# Editing a minibinder against a YbjN domain-containing protein

Our target was a YbjN domain-containing protein from a Pseudomonadota bacterium.

Target sequence: MDGYALNLDSAKAWCERNNIPYLFSEALNQIAIPRGKDQRWMIRIIPRADRKMCTMVMPIPLKVPQDRYDVVREAITLANSTIFMGAWVLNSSKGEVYFRVTVPTEEVLYSDNSMRFLLQVIIGTVERMGEGLRKIVQEGADVSAIRQVAAAKPD

Starting minibinder: MTKEELLELVKTFNEDGKKSIAEFTPDEDTQRDFRKDIYKFYRAVLLEKGFLTEEEVDELEKEFL

Co-folded model of the target and the binder:
């Protein structure tokens, strides 16, 4: 398949070609892809046409109490320093944490393989680092826990 | 996607996805807020496609959140 511009229509077509169940809402102006075991995760594909970008976000179910914001900021800084694509984000006004990849849409073509790669980066990073974040927030683990890859598990 | 396929995804989320979220975080308020955010997409699609009425999705929300 030749390259295509990334927008809501091409992302829907990509999902359909690859038999990926997805939700599309005009009211929310985005696609949601349920992912992970039993569809507990949702990757949101959010066009930002006015900025010539597309944002892909995977929220995780953590609420960071205010007294742990500094520890989470340190953990995110460590994690982001090792990540080649995307970033962990703390929304400190709400205590919410998510992983985000934003890509350009102007004068850039995407393929089914590059779309798969982008989603795999998001899923893989959350699977690799999400448990460490949970332990830091909920169990008081050291910030180094975010960099503990699940190396005992294949892939 | 048919109405039956979409409702099966919602059922899978309610039966298995809620359990998977709980395995990740024990905080029930966080679990509920996260489930509400996910259900928001299912609700929007169910209404936009005309598969359920507002009353029907409100009742479904009570059963799954």
């Amino acid at each position: 398949m030749d390259g295509y511009a990334l927008n809501l229509d091409s992302a829907k077509a990509w999902c359909e070609r690859n038999n990926i169940p997805y939700l599309f809402s005009e009211a929310l102006n985005q696609i949601a892809i349920p992912r992970g075991k039993d569809q507990r995760w949702m990757i949101r594909i959010i066009p930002r046409a006015d900025r010539k970008m597309c944002t892909m976000v995977m929220p995780i179910p953590l609420k960071v109490p205010q007294d742990r914001y500094d520890v989470v900021r340190e953990a995110i800084t460590l994690a982001n320093s090792t990540i080649f694509m995307g970033a962990w984000v703390l929304n400190s006004s709400k205590g919410e944490v998510y992983f985000r990849v934003t890509v350009p849409t102007e004068e850039v073509l995407y393929s089914d393989n590059s779309m798969r790669f982008l989603l795999q980066v998001i899923i893989g990073t959350v699977e690799r680092m999400g448990e460490g974040l949970r332990k830091i927030v909920q169990e008081g683990a050291d910030v180094s826990a975010i960099r503990q890859v699940a190396a005992a598990k294949p892939d | 996607m048919t109405k039956e396929e979409l409702l099966e995804l919602v059922k899978t989320f309610n039966e298995d996805g809620k359990k998977s979220i709980a395995e990740f975080t024990p905080d029930e308020d966080t679990q509920r807020d996260f489930r509400k955010d996910i259900y928001k997409f299912y609700r929007a699609v169910l209404l936009e496609k005309g598969f359920l009425t507002e009353e029907e999705v409100d009742e479904l929300e009570k059963e799954f959140l």

Every structure and every change in binding described here came from computation, not from experiment.

## T12L and V45L

We began with two edits together, T12L and V45L, and predicted binding was reduced. In the binder's first helix, Thr12 had only grazed the target's Asp38 and Gln39, and leucine made similarly faint contact with Lys37 and Gln39. In the second helix, Val45 had rested against target Leu23, and leucine also reached target Phe24. The contacts did not explain the loss, and neither edit could be singled out. The starting sequence remained our working design.

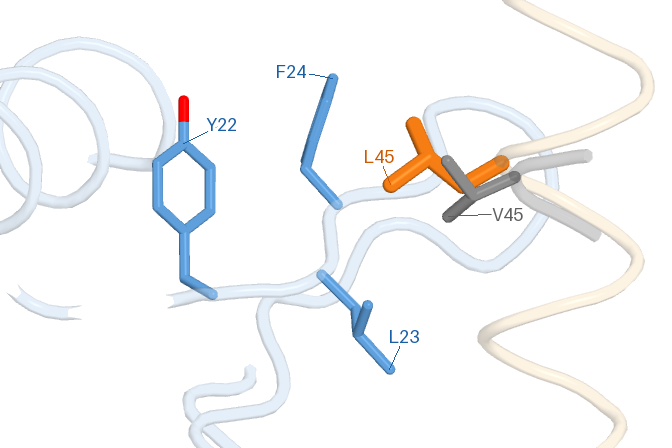
V45L beside target Tyr22, Leu23 and Phe24, with the old side chain in gray, the new one in orange and target residues in blue. Here and below, any dashes link polar atoms that lie close in one sampled model; the text counts only contacts that most of the models share.

## F24L

Next came F24L, which gave a poorer predicted binder. The binder's Phe24, at the end of the first helix, had lain against target Trp41, Pro61, Leu62, Gly130 and Arg134. Leucine kept Trp41 and Pro61 and picked up Arg40, but no longer reached the rest. The smaller side chain probably covered too little of this patch, and we kept phenylalanine.

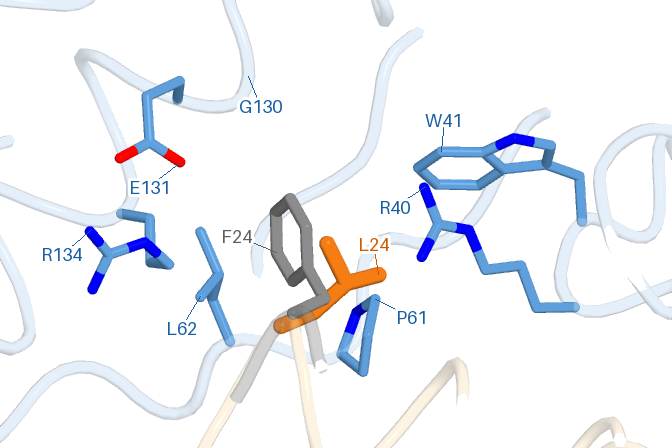
F24L among target Arg40, Trp41, Pro61, Leu62, Gly130 and Arg134.

## Y42R

With Y42R, the predicted effect was strongly negative. Tyr42, in the binder's second helix, had packed against target Leu23 and Met42 and hydrogen-bonded to Gln39. The arginine variant could not be placed on the target with any confidence, so we had no new contacts to inspect. A flexible, charged side chain may have been a poor substitute for a ring on that nonpolar surface. Tyrosine stayed.

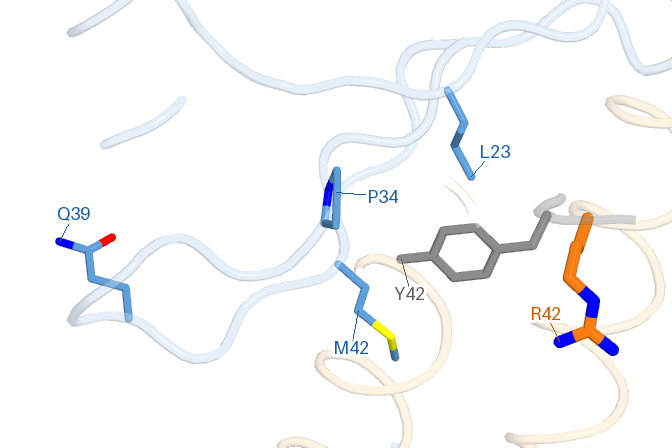
Y42R with target Leu23, Pro34, Gln39 and Met42.

## F34Y

F34Y improved predicted binding. The binder's Phe34, in the second helix, had sat against target Pro59, Ile60 and Pro61. Tyrosine preserved that packing, added Trp41 and formed a hydrogen bond to the backbone of Pro59. Its hydroxyl plausibly supplied a polar anchor without sacrificing the ring's fit.

Elsewhere, binder Glu23 gained a salt bridge to target Lys37, while hydrogen bonds from binder Gly17 to target Asp38 and from binder Tyr42 to target Gln39 disappeared. We carried Tyr34 into the working design.

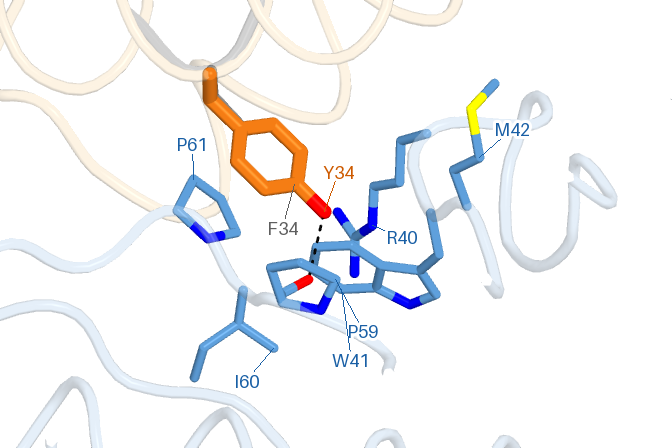
F34Y beside target Trp41, Pro59, Ile60 and Pro61.

## S20A

S20A left predicted binding essentially unchanged. Ser20, in the binder's first helix, had hydrogen-bonded to target Asp38 and leaned on Arg40. Alanine gave up the bond to Asp38, but packed against both Lys37 and Arg40 and retained a backbone hydrogen bond to Arg40. The serine hydroxyl therefore seemed dispensable. The working design kept Ser20 at this step.

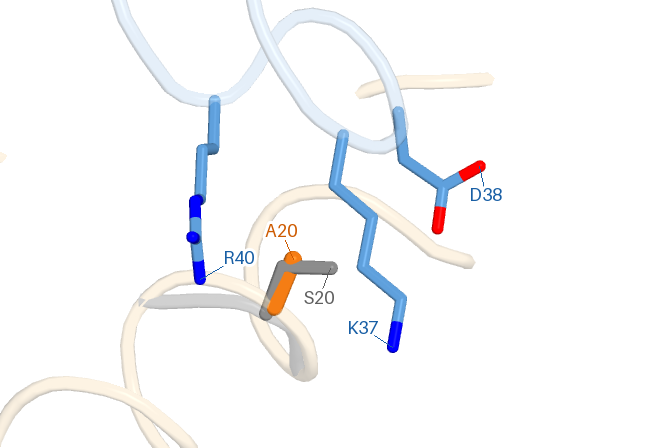
S20A next to target Lys37, Asp38 and Arg40.

## T30E

The edit T30E brought a predicted loss. Thr30, early in the binder's second helix, had packed against target Pro61, Leu62 and Lys63. Glutamate held on to these and added hydrogen bonds to Gln138 and the Lys63 backbone, so the local contacts alone did not account for the result. One possibility is that drawing a carboxylate out of water beside nonpolar residues cost more than the new bonds repaid. We retained threonine.

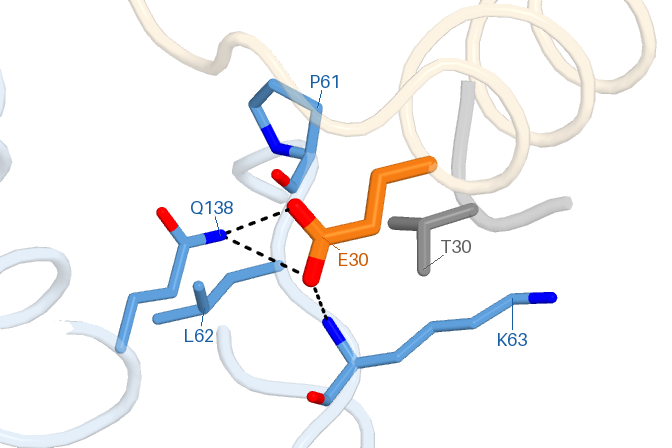
T30E with target Pro61, Leu62, Lys63 and Gln138.

## F24Y and Y42M

The pair F24Y and Y42M scored far below the working design in predicted binding. Binder Phe24 had been nestled among target Trp41, Ile60, Pro61, Gly130 and Arg134, while binder Tyr42 covered target Leu23 and Met42. With both changed, no reliable bound arrangement emerged. The added hydroxyl at position 24, the missing ring at position 42, or both could have been responsible. Neither edit was kept.

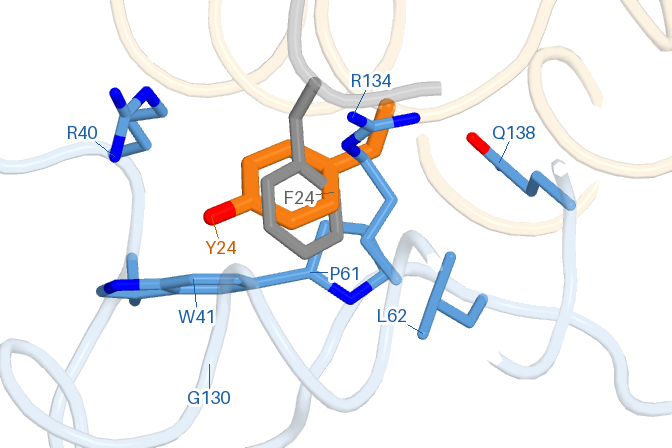
F24Y among target Arg40, Trp41, Pro61, Gly130, Arg134 and Gln138.

## I21L and T25E

Combining I21L with T25E produced a large predicted loss. Ile21, in the binder's first helix, had touched target Arg40 and Pro61, whereas leucine touched only Pro61. Thr25, in the binder's connecting loop, had packed on Pro61 and hydrogen-bonded to target Gln138; glutamate kept only the hydrogen bond.

The salt bridge from binder Glu23 to target Lys37 also vanished, as did the backbone bond from binder Ser20 to target Arg40. Looser packing around Arg40 and Pro61 may have mattered, though we could not divide the effect between the edits. Both were dropped.

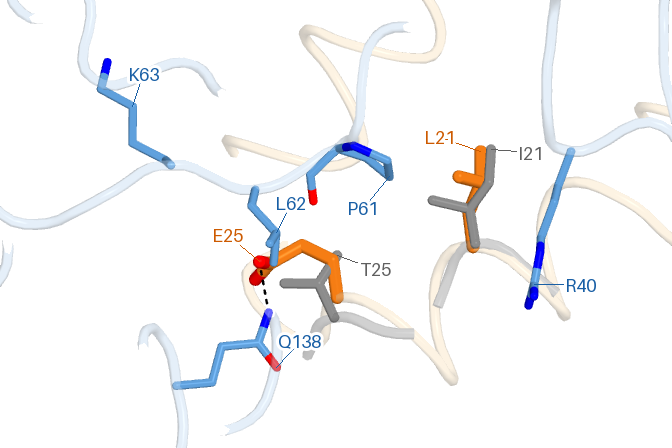
I21L and T25E near target Arg40, Pro61 and Gln138.

## D16K and S20A

D16K, made together with S20A, yielded a better predicted binder. Asp16, in the binder's first helix, had held its negative charge close to the target's Asp38. Lysine still packed against Asp38 but removed that repulsion, although no salt bridge was seen between them. Binder Ala20 again lay against target Lys37 and Arg40, and binder Asp33 gained a salt bridge to target Lys63.

Because S20A alone had made no real difference on the same working design, the gain most likely came from D16K. Both edits were carried forward.

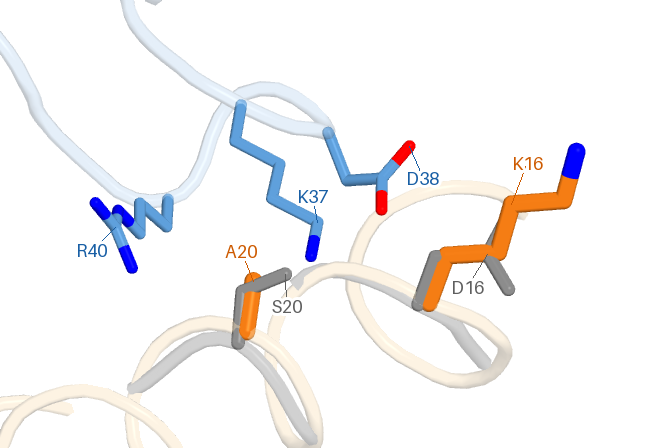
D16K and S20A beside target Lys37, Asp38 and Arg40.

## F41I

For F41I, the predicted effect was positive. The binder's Phe41, in the second helix, had spread across target Leu23, Leu28, Gln30, Ala32 and Met42. Isoleucine made a more compact footprint on Leu23, Ala32 and Arg44. Touching more of the target was evidently no guarantee of a better prediction, and a smaller, branched side chain may simply have settled more comfortably against these strands. Ile41 joined the working design.

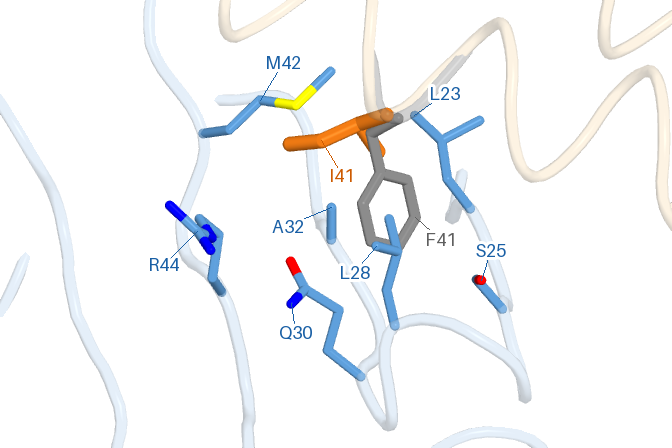
F41I against target Leu23, Leu28, Gln30, Ala32, Met42 and Arg44.

## I41V

When we trimmed the same position with I41V, predicted binding stayed about level. Valine remained on target Leu23 and exchanged isoleucine's contacts with Ala32 and Arg44 for one with Met42. Both side chains are nonpolar and branch close to the backbone, which suggested that this compact shape mattered more than the exact partners. The working design kept isoleucine.

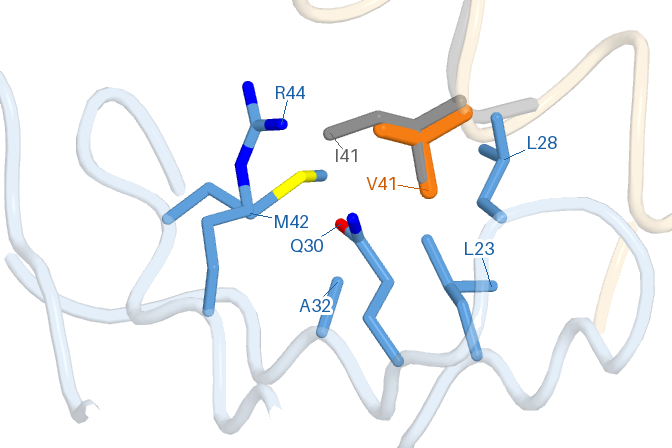
I41V with target Leu23, Ala32, Met42 and Arg44.

## I38Q

Predicted binding fell with I38Q. Ile38, in the binder's second helix, had only brushed target Arg40 and Met42. Glutamine packed against Met42 and hydrogen-bonded to the Arg40 backbone, so the interface contacts offered no clear reason for the decline. Perhaps a polar amide was poorly suited to this spot, or isoleucine helped support the binder's own fold. We stayed with Ile38.

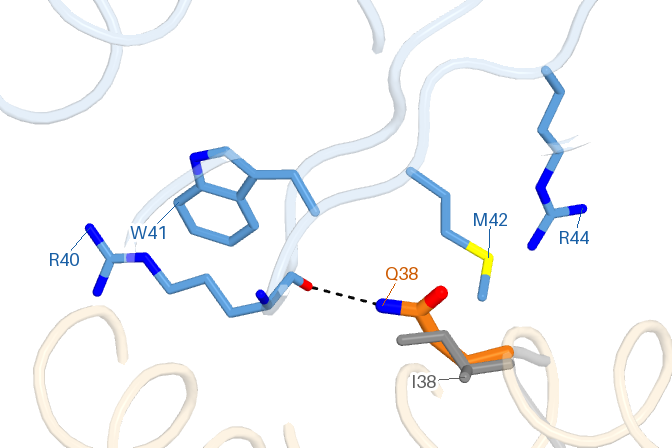
I38Q beside target Arg40, Trp41, Met42 and Arg44.

## F24W

F24W made no appreciable difference to predicted binding. Tryptophan preserved phenylalanine's packing on target Trp41, Ile60, Pro61, Leu62, Gly130 and Arg134, along with the backbone hydrogen bond to Arg134, and extended to Arg40. Next door, binder Thr25 gained a hydrogen bond to the backbone of target Pro61. The site appeared to have room for a larger ring without rewarding it, and Phe24 remained.

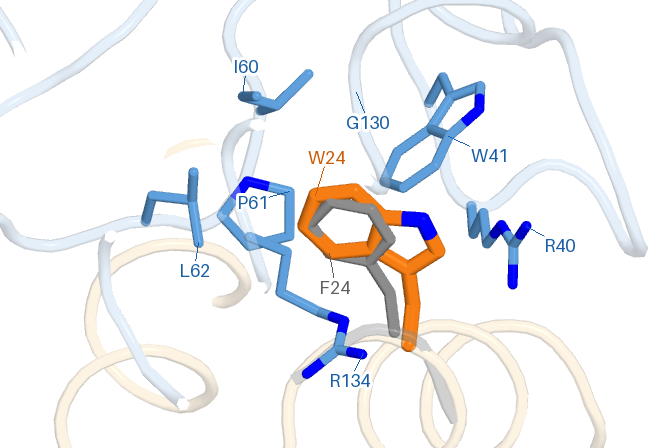
F24W among target Arg40, Trp41, Ile60, Pro61, Leu62, Gly130 and Arg134.

## K16F

The K16F variant scored below the working design in predicted binding. Phenylalanine packed against target Asp38 just as the binder's lysine had, but it offered no positive charge to that acidic neighbor. Taken with the earlier replacement of aspartate, this suggested that position 16 benefited from a complementary charge, beyond merely avoiding a negative one. Lysine was kept.

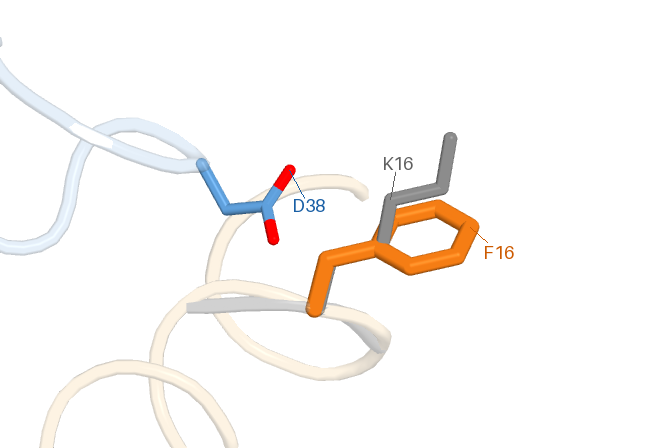
K16F next to target Asp38.

## F24M

F24M had a negative predicted effect. Methionine touched target Arg40, Pro61, Leu62 and Arg134, but lost phenylalanine's hold on Trp41, Ile60 and Gly130. Nearby packing thinned as well: binder Thr25 and Thr30 came away from target Pro61, and binder Tyr34 from target Trp41. As with leucine, nonpolar character alone seemed insufficient, and a broad, rigid ring may have helped seat the surrounding residues. We kept Phe24.

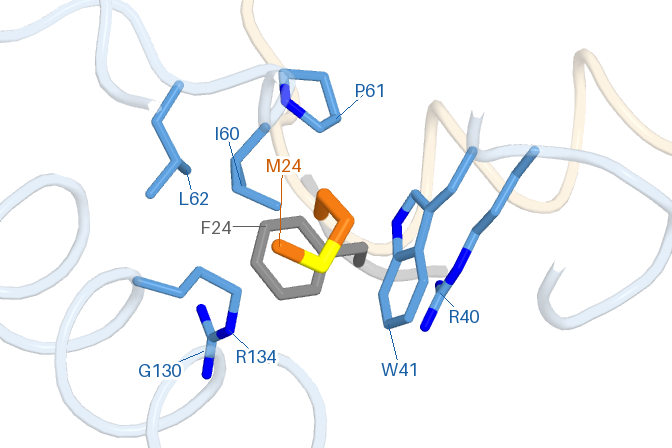
F24M with target Arg40, Trp41, Ile60, Pro61, Leu62, Gly130 and Arg134.

## D33N

After D33N, predicted binding was much the same. In the working design, Asp33 of the binder's second helix only skimmed target Lys63, and asparagine made no consistent contact with the target. The salt bridge seen there in some earlier models thus appeared to contribute little. Aspartate was left in place.

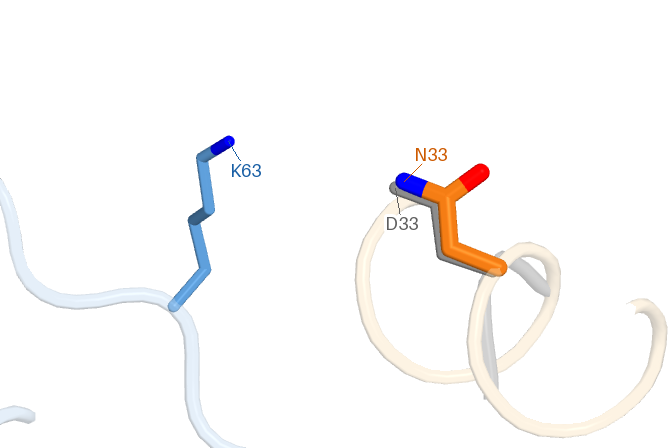
D33N near target Lys63.

## D16K, S20A, F34Y and F41I together

The best design overall carried D16K, S20A, F34Y and F41I. It was a far better predicted binder than the starting sequence, and its interface was modelled with confidence.

Final minibinder: MTKEELLELVKTFNEKGKKAIAEFTPDEDTQRDYRKDIYKIYRAVLLEKGFLTEEEVDELEKEFL

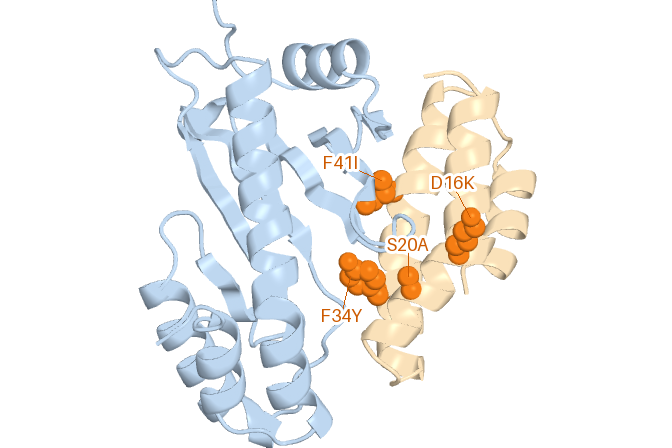
The whole final complex, with the target in pale blue, the binder in pale orange and the side chains that differ from the start as orange spheres.

## What the predictions favored for this target

Around the target's Trp41 and its Pro59 to Leu62 stretch, the predictions favored aromatic rings: phenylalanine or tryptophan at binder position 24, and tyrosine at 34, where it could also hydrogen-bond to the target backbone. Binder Ile21, Thr25 and Thr30 completed the packing around target Pro61, although the first two were only changed as a pair.

On the strands around target Leu23, the preference was for compact isoleucine or valine at binder position 41, with tyrosine retained at 42. Binder Val45 also rested on Leu23, and binder Glu48, which was never varied, hydrogen-bonded to target Ser25 and the adjoining loop backbone. Opposite target Asp38, lysine was favored at binder position 16. Position 20 accepted serine or alanine, and position 33 aspartate or asparagine.

The choices to avoid, by these predictions, were leucine or methionine at binder position 24, arginine at 42, aspartate or phenylalanine at 16, and the bulkier phenylalanine at 41. Glutamate at 30 and glutamine at 38 were disfavored even though each added hydrogen bonding. Overall, the predictions favored side chains that matched the target's local shape and charge, and extra contacts alone were an unreliable guide.